# A nanobody against the acidic helix and adjoining loop of rhodocoxin

The binder covers a short acidic helix on rhodocoxin, a protein from Bacteroidota, and the loop that follows it. The helix presents a row of carboxylates, while the loop begins with hydrophobic residues and continues into polar and charged ones.

Target sequence, possibly one domain of the protein: MKDEITITVTDQTGIQHTLICPLEIGLTLKDICKAYELPMEAMCGGMAMCATCHCFILNNAASLSEKSDVEDALLSELFTSKETSRLACQIYLTAQMDGLAIEIAAN

Starting nanobody (VHH), 114 residues: DVQLQESGGGLVQAGGSLRLSCAASGSIAGFSAMGWWRQAPGKEREFVARIRQSGKIRLADSVKGRFTISIDSAENTLALQMNRLKPEDTAVYYCFATRRTKYWGQGTQVTVSS

Modelled complex:
Amino acid sequence: MKDEITITVTDQTGIQHTLICPLEIGLTLKDICKAYELPMEAMCGGMAMCATCHCFILNNAASLSEKSDVEDALLSELFTSKETSRLACQIYLTAQMDGLAIEIAAN
Amino acid sequence: DVQLQESGGGLVQAGGSLRLSCAASGSIAGFSAMGWWRQAPGKEREFVARIRQSGKIRLADSVKGRFTISIDSAENTLALQMNRLKPEDTAVYYCFATRRTKYWGQGTQVTVSS
Repeated sequence: MKDEITITVTDQTGIQHTLICPLEIGLTLKDICKAYELPMEAMCGGMAMCATCHCFILNNAASLSEKSDVEDALLSELFTSKETSRLACQIYLTAQMDGLAIEIAAN
Repeated sequence: DVQLQESGGGLVQAGGSLRLSCAASGSIAGFSAMGWWRQAPGKEREFVARIRQSGKIRLADSVKGRFTISIDSAENTLALQMNRLKPEDTAVYYCFATRRTKYWGQGTQVTVSS
């Protein structure tokens, strides 16, 4: 049984990062990006649920839970949002996400 | 490539109504969402309304109760019904449609005189 997964994150400058992510209950994609000091924390400004943790899902979208109504509303008010858009603070890590690739959005 | 064309803009007195339309060159059934943004002179662009393929609607707080967004699948058009217009609604209104890429129209001017 896996107790960690690997996620690839492309930051706003186009640099790819490989993140080793423990599978802890309640751990989100935002939490992992913050632990690796990727720029997502600065974009969120410390808000618990904000549009500044916007990212694009590059593969394996079926492994993700559906967007809640709140997430959908927040994404709708982002000029750069598109079909692949998610908020990283709403993505709770699971074993099925091993190999997930995302790109941090420039808002 | 998808082409979006807005129509229905114009000059109207405060309290009046306008209906904007957005025609798409391809089938709108393929888009995950369609909607409207606006930009007034000297201001940042502002979200107005969006309807998803599922039928879920989102309206900006500033237009709730006054604007209605709809899709006419038979005519392949998106509409924005704007009622009780205020001078603050004066802007260029842009239609958008979203898949893996976001497509924009050229914009239509709405001017609300006091």

Residues are numbered sequentially along each chain, without an antibody numbering scheme. Every structure and effect described here is computed, and none is confirmed by experiment.

At the start, the binder's CDR2 faces the helix. Its Arg50 and Arg52 form salt bridges with target Asp72, its Lys56 with target Asp69, and its Arg58 with target Glu77. Framework residues Trp37, Arg45, Phe47 and Trp104 cover the target from Ser76 to Phe79, and CDR3 runs along the loop as far as target Thr84.

All replacements are in the binder. Each mutant is made from and compared with the parent sequence, meaning the best design so far.

## CDR3 and its neighboring loops

The arginine 100 to glycine form of the binder is predicted to grip the target less tightly. In the parent sequence, Arg100 in CDR3 rests against target Thr84. Glycine has no side chain to offer and makes the backbone more flexible, either of which could loosen this end of the interface. The mutant has no reliable pose, so its contacts cannot confirm this. The parent sequence stays.

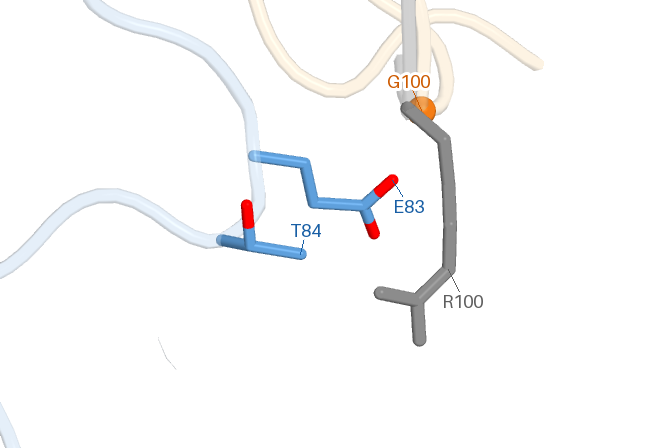
Arginine 100 to glycine, laid onto the parent's pose near target Glu83 and Thr84, with the old side chain in gray, the new residue in orange and target residues in blue. Throughout, dashed lines are the polar contacts of just the one model drawn; a bond that most other predictions lack is treated as absent in the text.

For serine 32 to threonine together with arginine 58 to asparagine, the predicted change in binding is a decrease. Ser32 in CDR1 touches target Glu83, while Arg58 lies over target Ala73 and Ser76 and pairs with Glu77. Threonine adds a branching methyl group, and asparagine is short and neutral. With no dependable pose, and with both replacements made at once, neither can be blamed alone. Both are dropped.

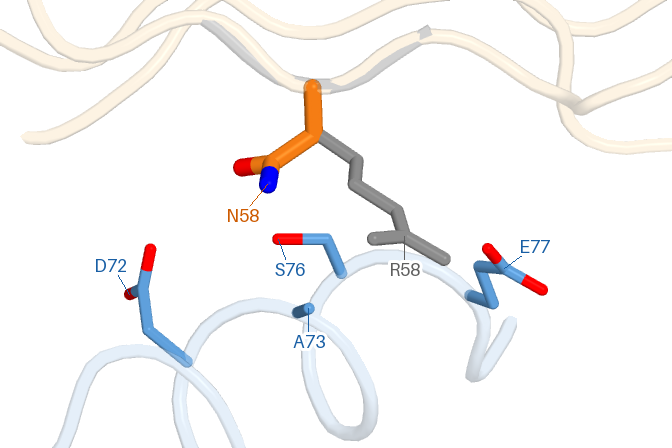
Arginine 58 to asparagine, laid onto the parent's pose with target Asp72, Ala73, Ser76 and Glu77.

In terms of modeled binding, serine 32 to tryptophan with arginine 99 to glycine is a step backward from the parent sequence. Both original residues meet target Glu83, Ser32 by packing and Arg99 through a hydrogen bond between backbones. Glycine can make that bond in principle, but may hold the loop less firmly, and the bulky indole may be hard to fit. The mutant's placement is too uncertain to separate these possibilities, and it is set aside.

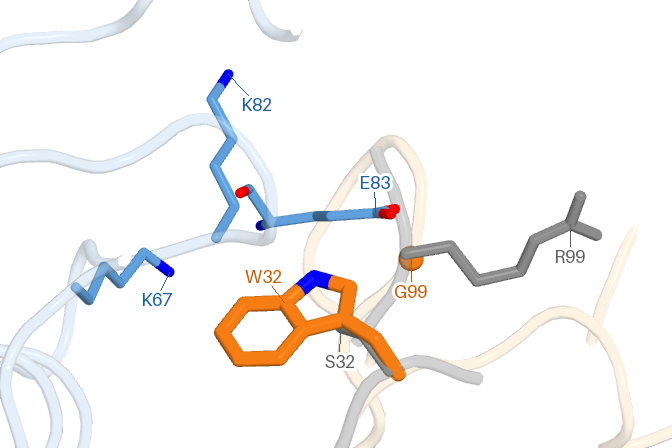
Serine 32 to tryptophan and arginine 99 to glycine, with target Lys67, Lys82 and Glu83.

Swapped into the parent sequence, arginine 52 to glycine plus arginine 99 to tyrosine impairs predicted binding. The first replacement removes a salt bridge to target Asp72, and the second puts a ring on the residue whose backbone pairs with target Glu83. Losing positive charge against an acidic helix is a plausible cost, although this mutant isolates neither replacement and gives no trustworthy pose. The parent sequence is unchanged.

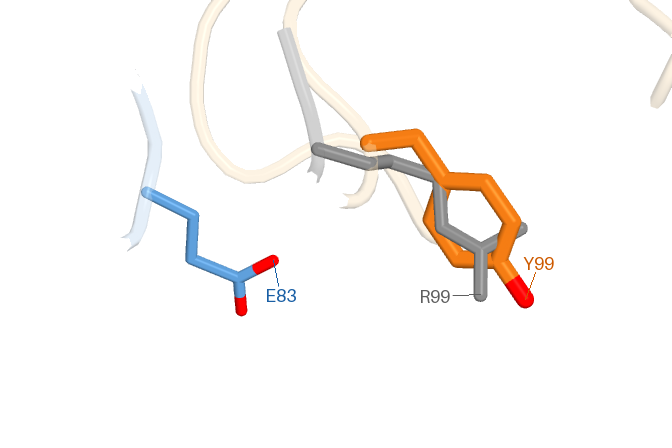
Arginine 99 to tyrosine, laid onto the parent's pose beside target Glu83.

When arginine 100 to glutamate is modeled, the complex is destabilized. The side chain that lies on target Thr84 switches from positive to negative, close to target Glu83. Repulsion is possible, but the mutant cannot be placed with confidence. Since glycine also does poorly here, the simpler inference is that arginine supplies something both lack, such as its charge or its reach. Arg100 is retained.

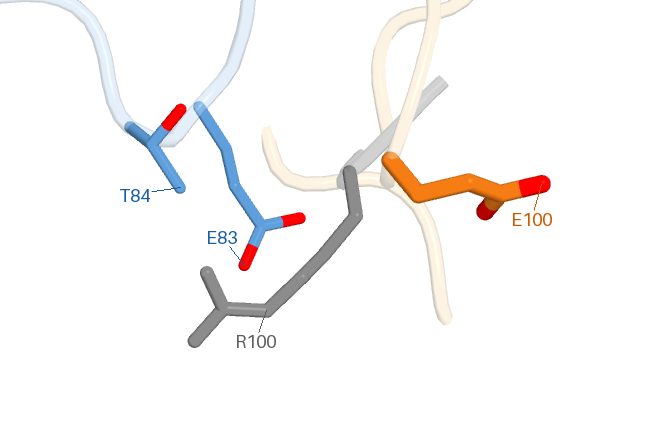
Arginine 100 to glutamate, with target Glu83 and Thr84.

## The helix face and CDR1

For predicted binding, arginine 58 to phenylalanine is detrimental. A phenyl ring could cover target Ala73 and Ser76 as the arginine does, but it cannot form the salt bridge with target Glu77 or donate a hydrogen bond. That may suit this polar surface poorly, though no convincing pose emerges to show it. The replacement is not kept.

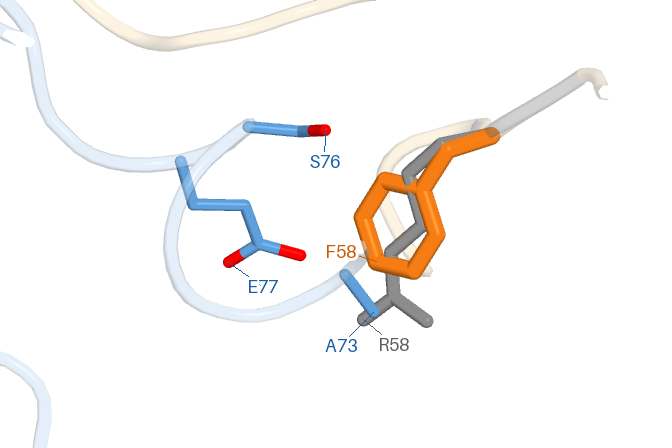
Arginine 58 to phenylalanine, laid onto the parent's pose with target Ala73, Ser76 and Glu77.

The form carrying serine 32 to tyrosine and threonine 101 to aspartate is predicted to grip the target more tightly. Tyr32 keeps the packing on target Glu83 and adds a hydrogen bond to target Lys67, which serine does not reach. In CDR3, Thr101 has no steady contact, and Asp101 only grazes target Lys82. Binder Lys102 loses a hydrogen bond to target Ser81. The contacts point toward the tyrosine, but this mutant alone cannot divide the credit. It becomes the parent sequence, with both replacements.

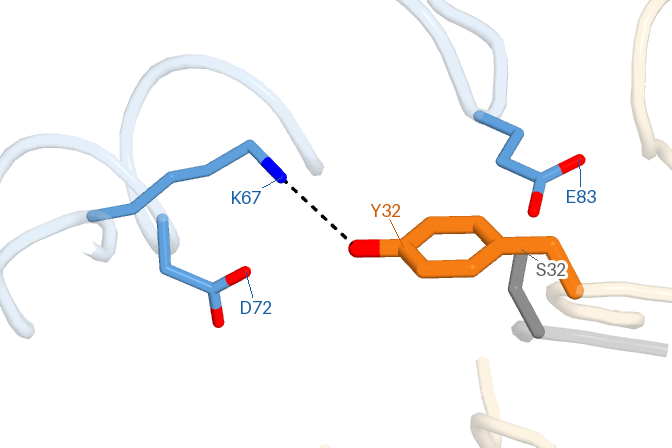
Serine 32 to tyrosine, with target Lys67, Asp72 and Glu83.

For tyrosine 32 to asparagine, the computed change in binding is a large decrease. Asparagine can form hydrogen bonds, but it is probably too short to reach target Lys67 and has no ring to lay against target Glu83. The pose is no longer well defined. Because Asp101 is still present, the result shows how much this parent depends on Tyr32, which stays.

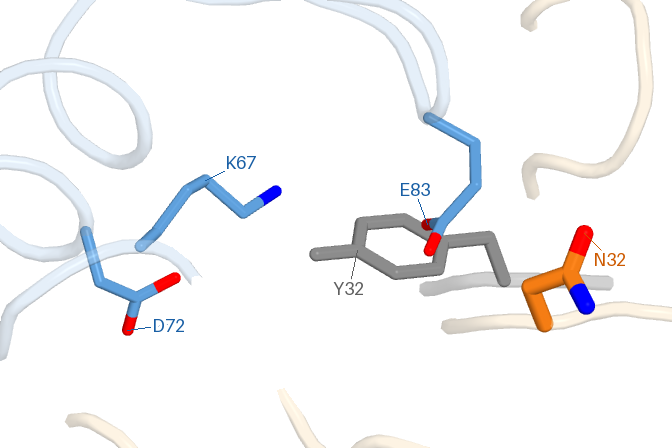
Tyrosine 32 to asparagine, with target Lys67, Asp72 and Glu83.

In predicted binding, arginine 58 to tyrosine is a long step backward from the parent sequence. Here Arg58 packs on target Ala73. Tyrosine trades a flexible, charged chain for a rigid, neutral ring, and the mutant finds no reliable position on the target. The modest original contact does not explain so large a loss. Arg58 remains in the parent sequence.

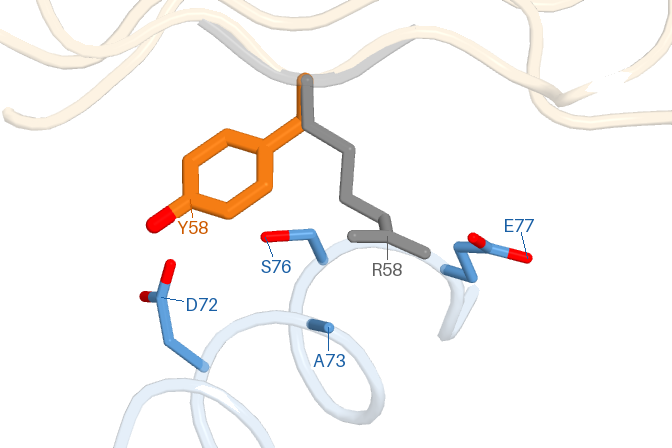
Arginine 58 to tyrosine, laid onto the parent's pose with target Asp72, Ala73, Ser76 and Glu77.

## CDR3 and the charged side chains of CDR2

Introduced into the parent sequence, aspartate 101 to serine leaves modeled binding about the same. The faint contact with target Lys82 disappears, and serine makes no steady contact in its place. The charge at binder position 101 therefore seems to matter little here, which supports Tyr32 as the main source of the earlier gain. The parent sequence keeps Asp101.

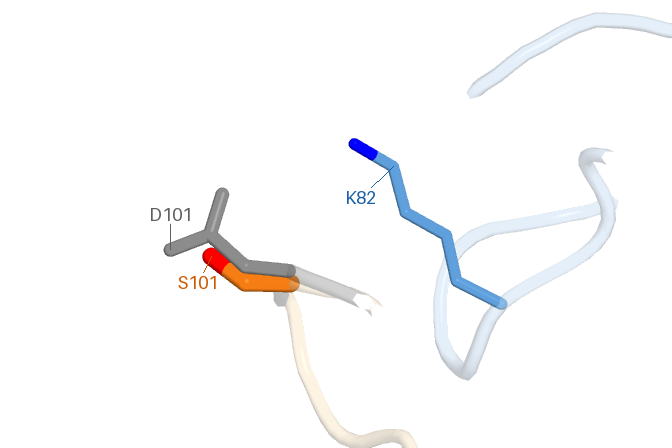
Aspartate 101 to serine, with target Lys82.

When arginine 99 to aspartate and arginine 100 to glycine are modeled together, the complex is strongly destabilized. In this parent, the backbones of Arg99 and Arg100 form hydrogen bonds with target Glu83 and Lys82, respectively. The mutant removes both positive charges, puts a carboxylate near target Glu83 and makes the loop more flexible. Its pose is unresolved. Gly100 is unfavorable alone in the starting design, so the share due to Asp99 is unknown. Neither is kept.

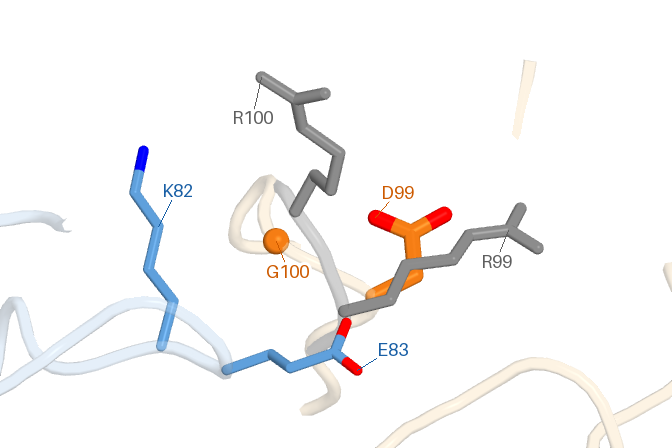
Arginine 99 to aspartate and arginine 100 to glycine, laid onto the parent's pose with target Lys82 and Glu83.

For computed binding, arginine 52 to serine is severely detrimental. Serine has neither the length nor the charge to maintain the salt bridge with target Asp72, and the mutant lacks a credible pose. This single replacement suggests that Arg52 is an anchor even though binder Arg50 pairs with the same aspartate. It also fits the earlier loss with glycine at position 52. Arg52 stays.

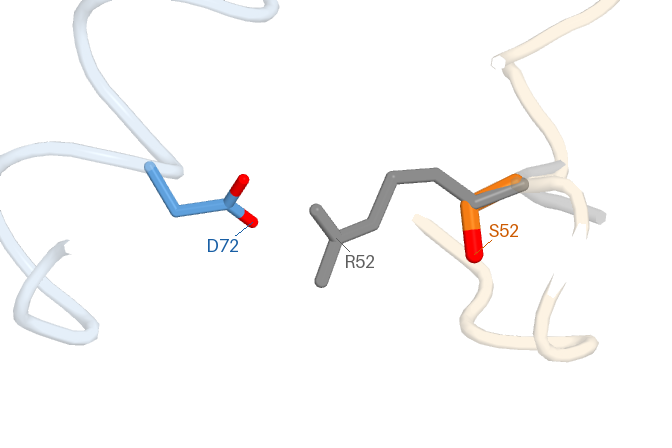
Arginine 52 to serine, laid onto the parent's pose beside target Asp72.

## Around target Lys82

The form with tyrosine 32 to lysine and threonine 98 to tyrosine is expected to grip the target far less tightly. Lysine removes the ring that packs on target Glu83 and brings a positive charge toward target Lys67, the tyrosine's hydrogen-bond partner. In CDR3, a large ring replaces the small Thr98 against target Lys82. No firm pose results. Losing Tyr32 could be enough to explain the outcome, so Tyr98 cannot be judged separately. Both replacements are discarded.

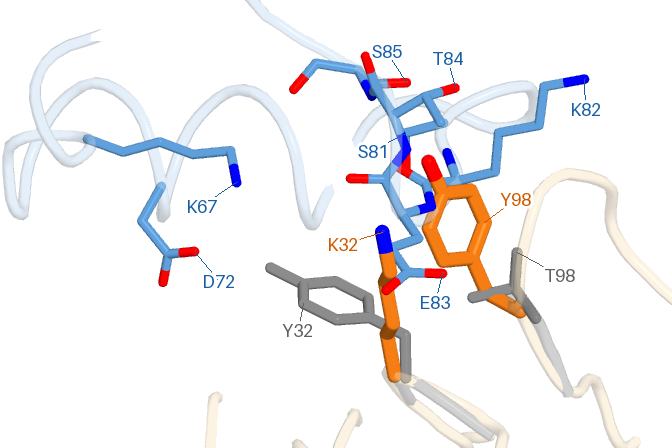
Tyrosine 32 to lysine and threonine 98 to tyrosine, laid onto the parent's pose with target Lys67, Lys82 and Glu83 among the residues drawn.

For threonine 98 to glutamate, the predicted change in binding is an increase. Both side chains pack on target Lys82, so the contacts do not explain the gain. A carboxylate near that lysine may add electrostatic attraction, although no salt bridge appears between them. Glu98 enters the parent sequence.

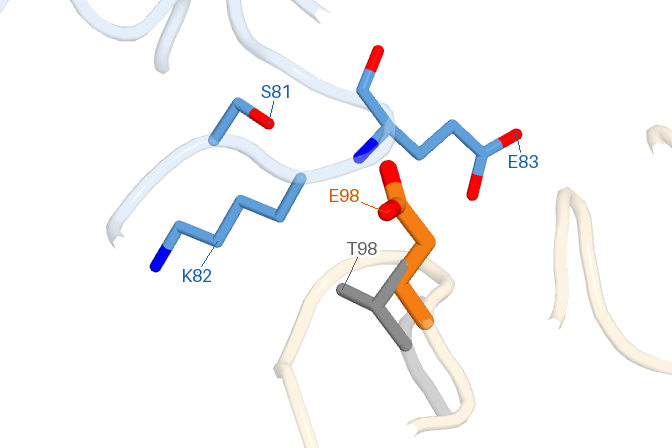
Threonine 98 to glutamate, with target Ser81, Lys82 and Glu83.

## The helix face and target Glu83

In terms of predicted binding, arginine 58 to tyrosine, now made alongside Glu98, is an improvement over the parent sequence. Arg58 packs on target Ala73 and forms a salt bridge with Glu77. Tyr58 gives up that bridge, keeps the Ala73 contact, and both packs on and hydrogen-bonds to target Asp72.

The same replacement does far worse with Thr98, so its value depends on the background. Glu98 may steady the complex enough for the ring to settle, but the contacts do not show how. Tyr58 is carried forward.

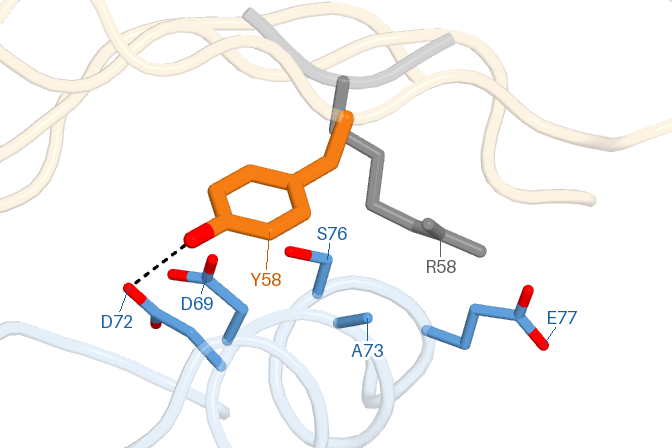
Arginine 58 to tyrosine, with target Asp69, Asp72, Ala73, Ser76 and Glu77.

Placed in this parent sequence, arginine 99 to tyrosine does not appreciably alter predicted binding. The backbone hydrogen bond to target Glu83 is lost, and Tyr99 only brushes that residue. Binder Arg100 also loses its contacts with target Lys82 and Thr84. In exchange, binder Glu98 bonds to the backbone of target Glu83, and binder Asp101 forms a salt bridge with target Lys82. CDR3 appears to trade one set of contacts for a comparable one. Arg99 is retained.

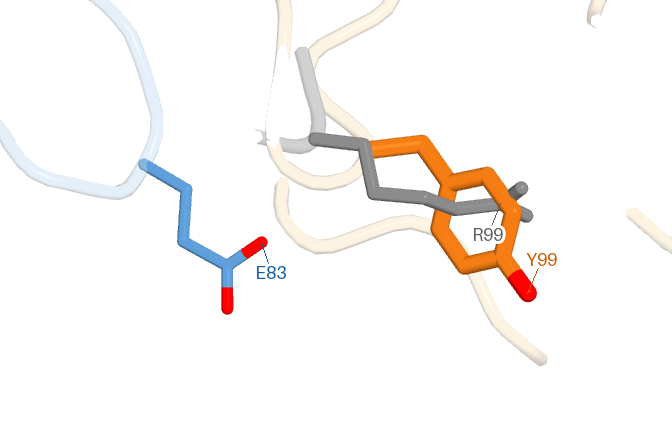
Arginine 99 to tyrosine, with target Glu83.

## The assembled interface

The best design carries serine 32 to tyrosine, arginine 58 to tyrosine, threonine 98 to glutamate and threonine 101 to aspartate. It is predicted to bind far better than the starting nanobody, with moderate confidence in the modeled interface.

Final sequence: DVQLQESGGGLVQAGGSLRLSCAASGSIAGFYAMGWWRQAPGKEREFVARIRQSGKIYLADSVKGRFTISIDSAENTLALQMNRLKPEDTAVYYCFAERRDKYWGQGTQVTVSS

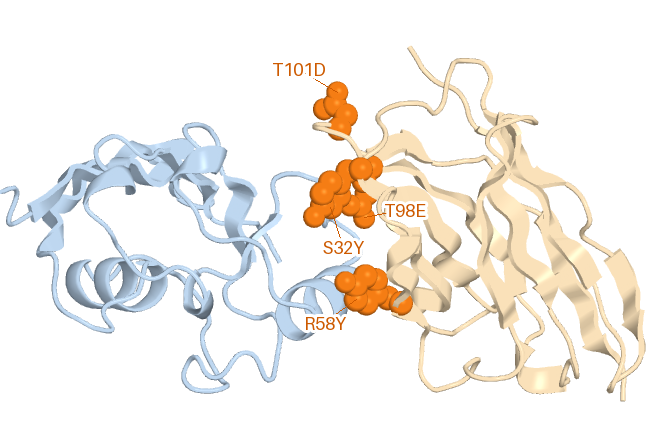
The whole final complex, with the target in pale blue, the binder in pale orange and side chains that differ from the start as orange spheres.

## What this surface favors

Against the helix, the predictions favor long, positive side chains. Binder Arg52 has the clearest support, while Arg50 and Lys56 keep their salt bridges to target Asp72 and Asp69 but are never varied. Also untested are the framework residues around target Phe79 and binder Lys102, which bonds to the loop's backbone.

At binder position 32, the predictions favor tyrosine, which can pack on target Glu83 while reaching Lys67. At position 58, they favor tyrosine against target Asp72 and Ala73 when Glu98 is present, and arginine otherwise. In CDR3, they favor glutamate at 98 beside target Lys82 and arginine at 100 beside target Thr84. Position 101 accepts aspartate or serine, and position 99 accepts tyrosine in the final background.

The predictions disfavor shortening Arg52, replacing Tyr32 with asparagine, and putting glycine or glutamate at 100. They also argue against adding acidic residues indiscriminately: negative charge is favored next to target Lys82, while most of this surface appears to suit positive or polar aromatic partners.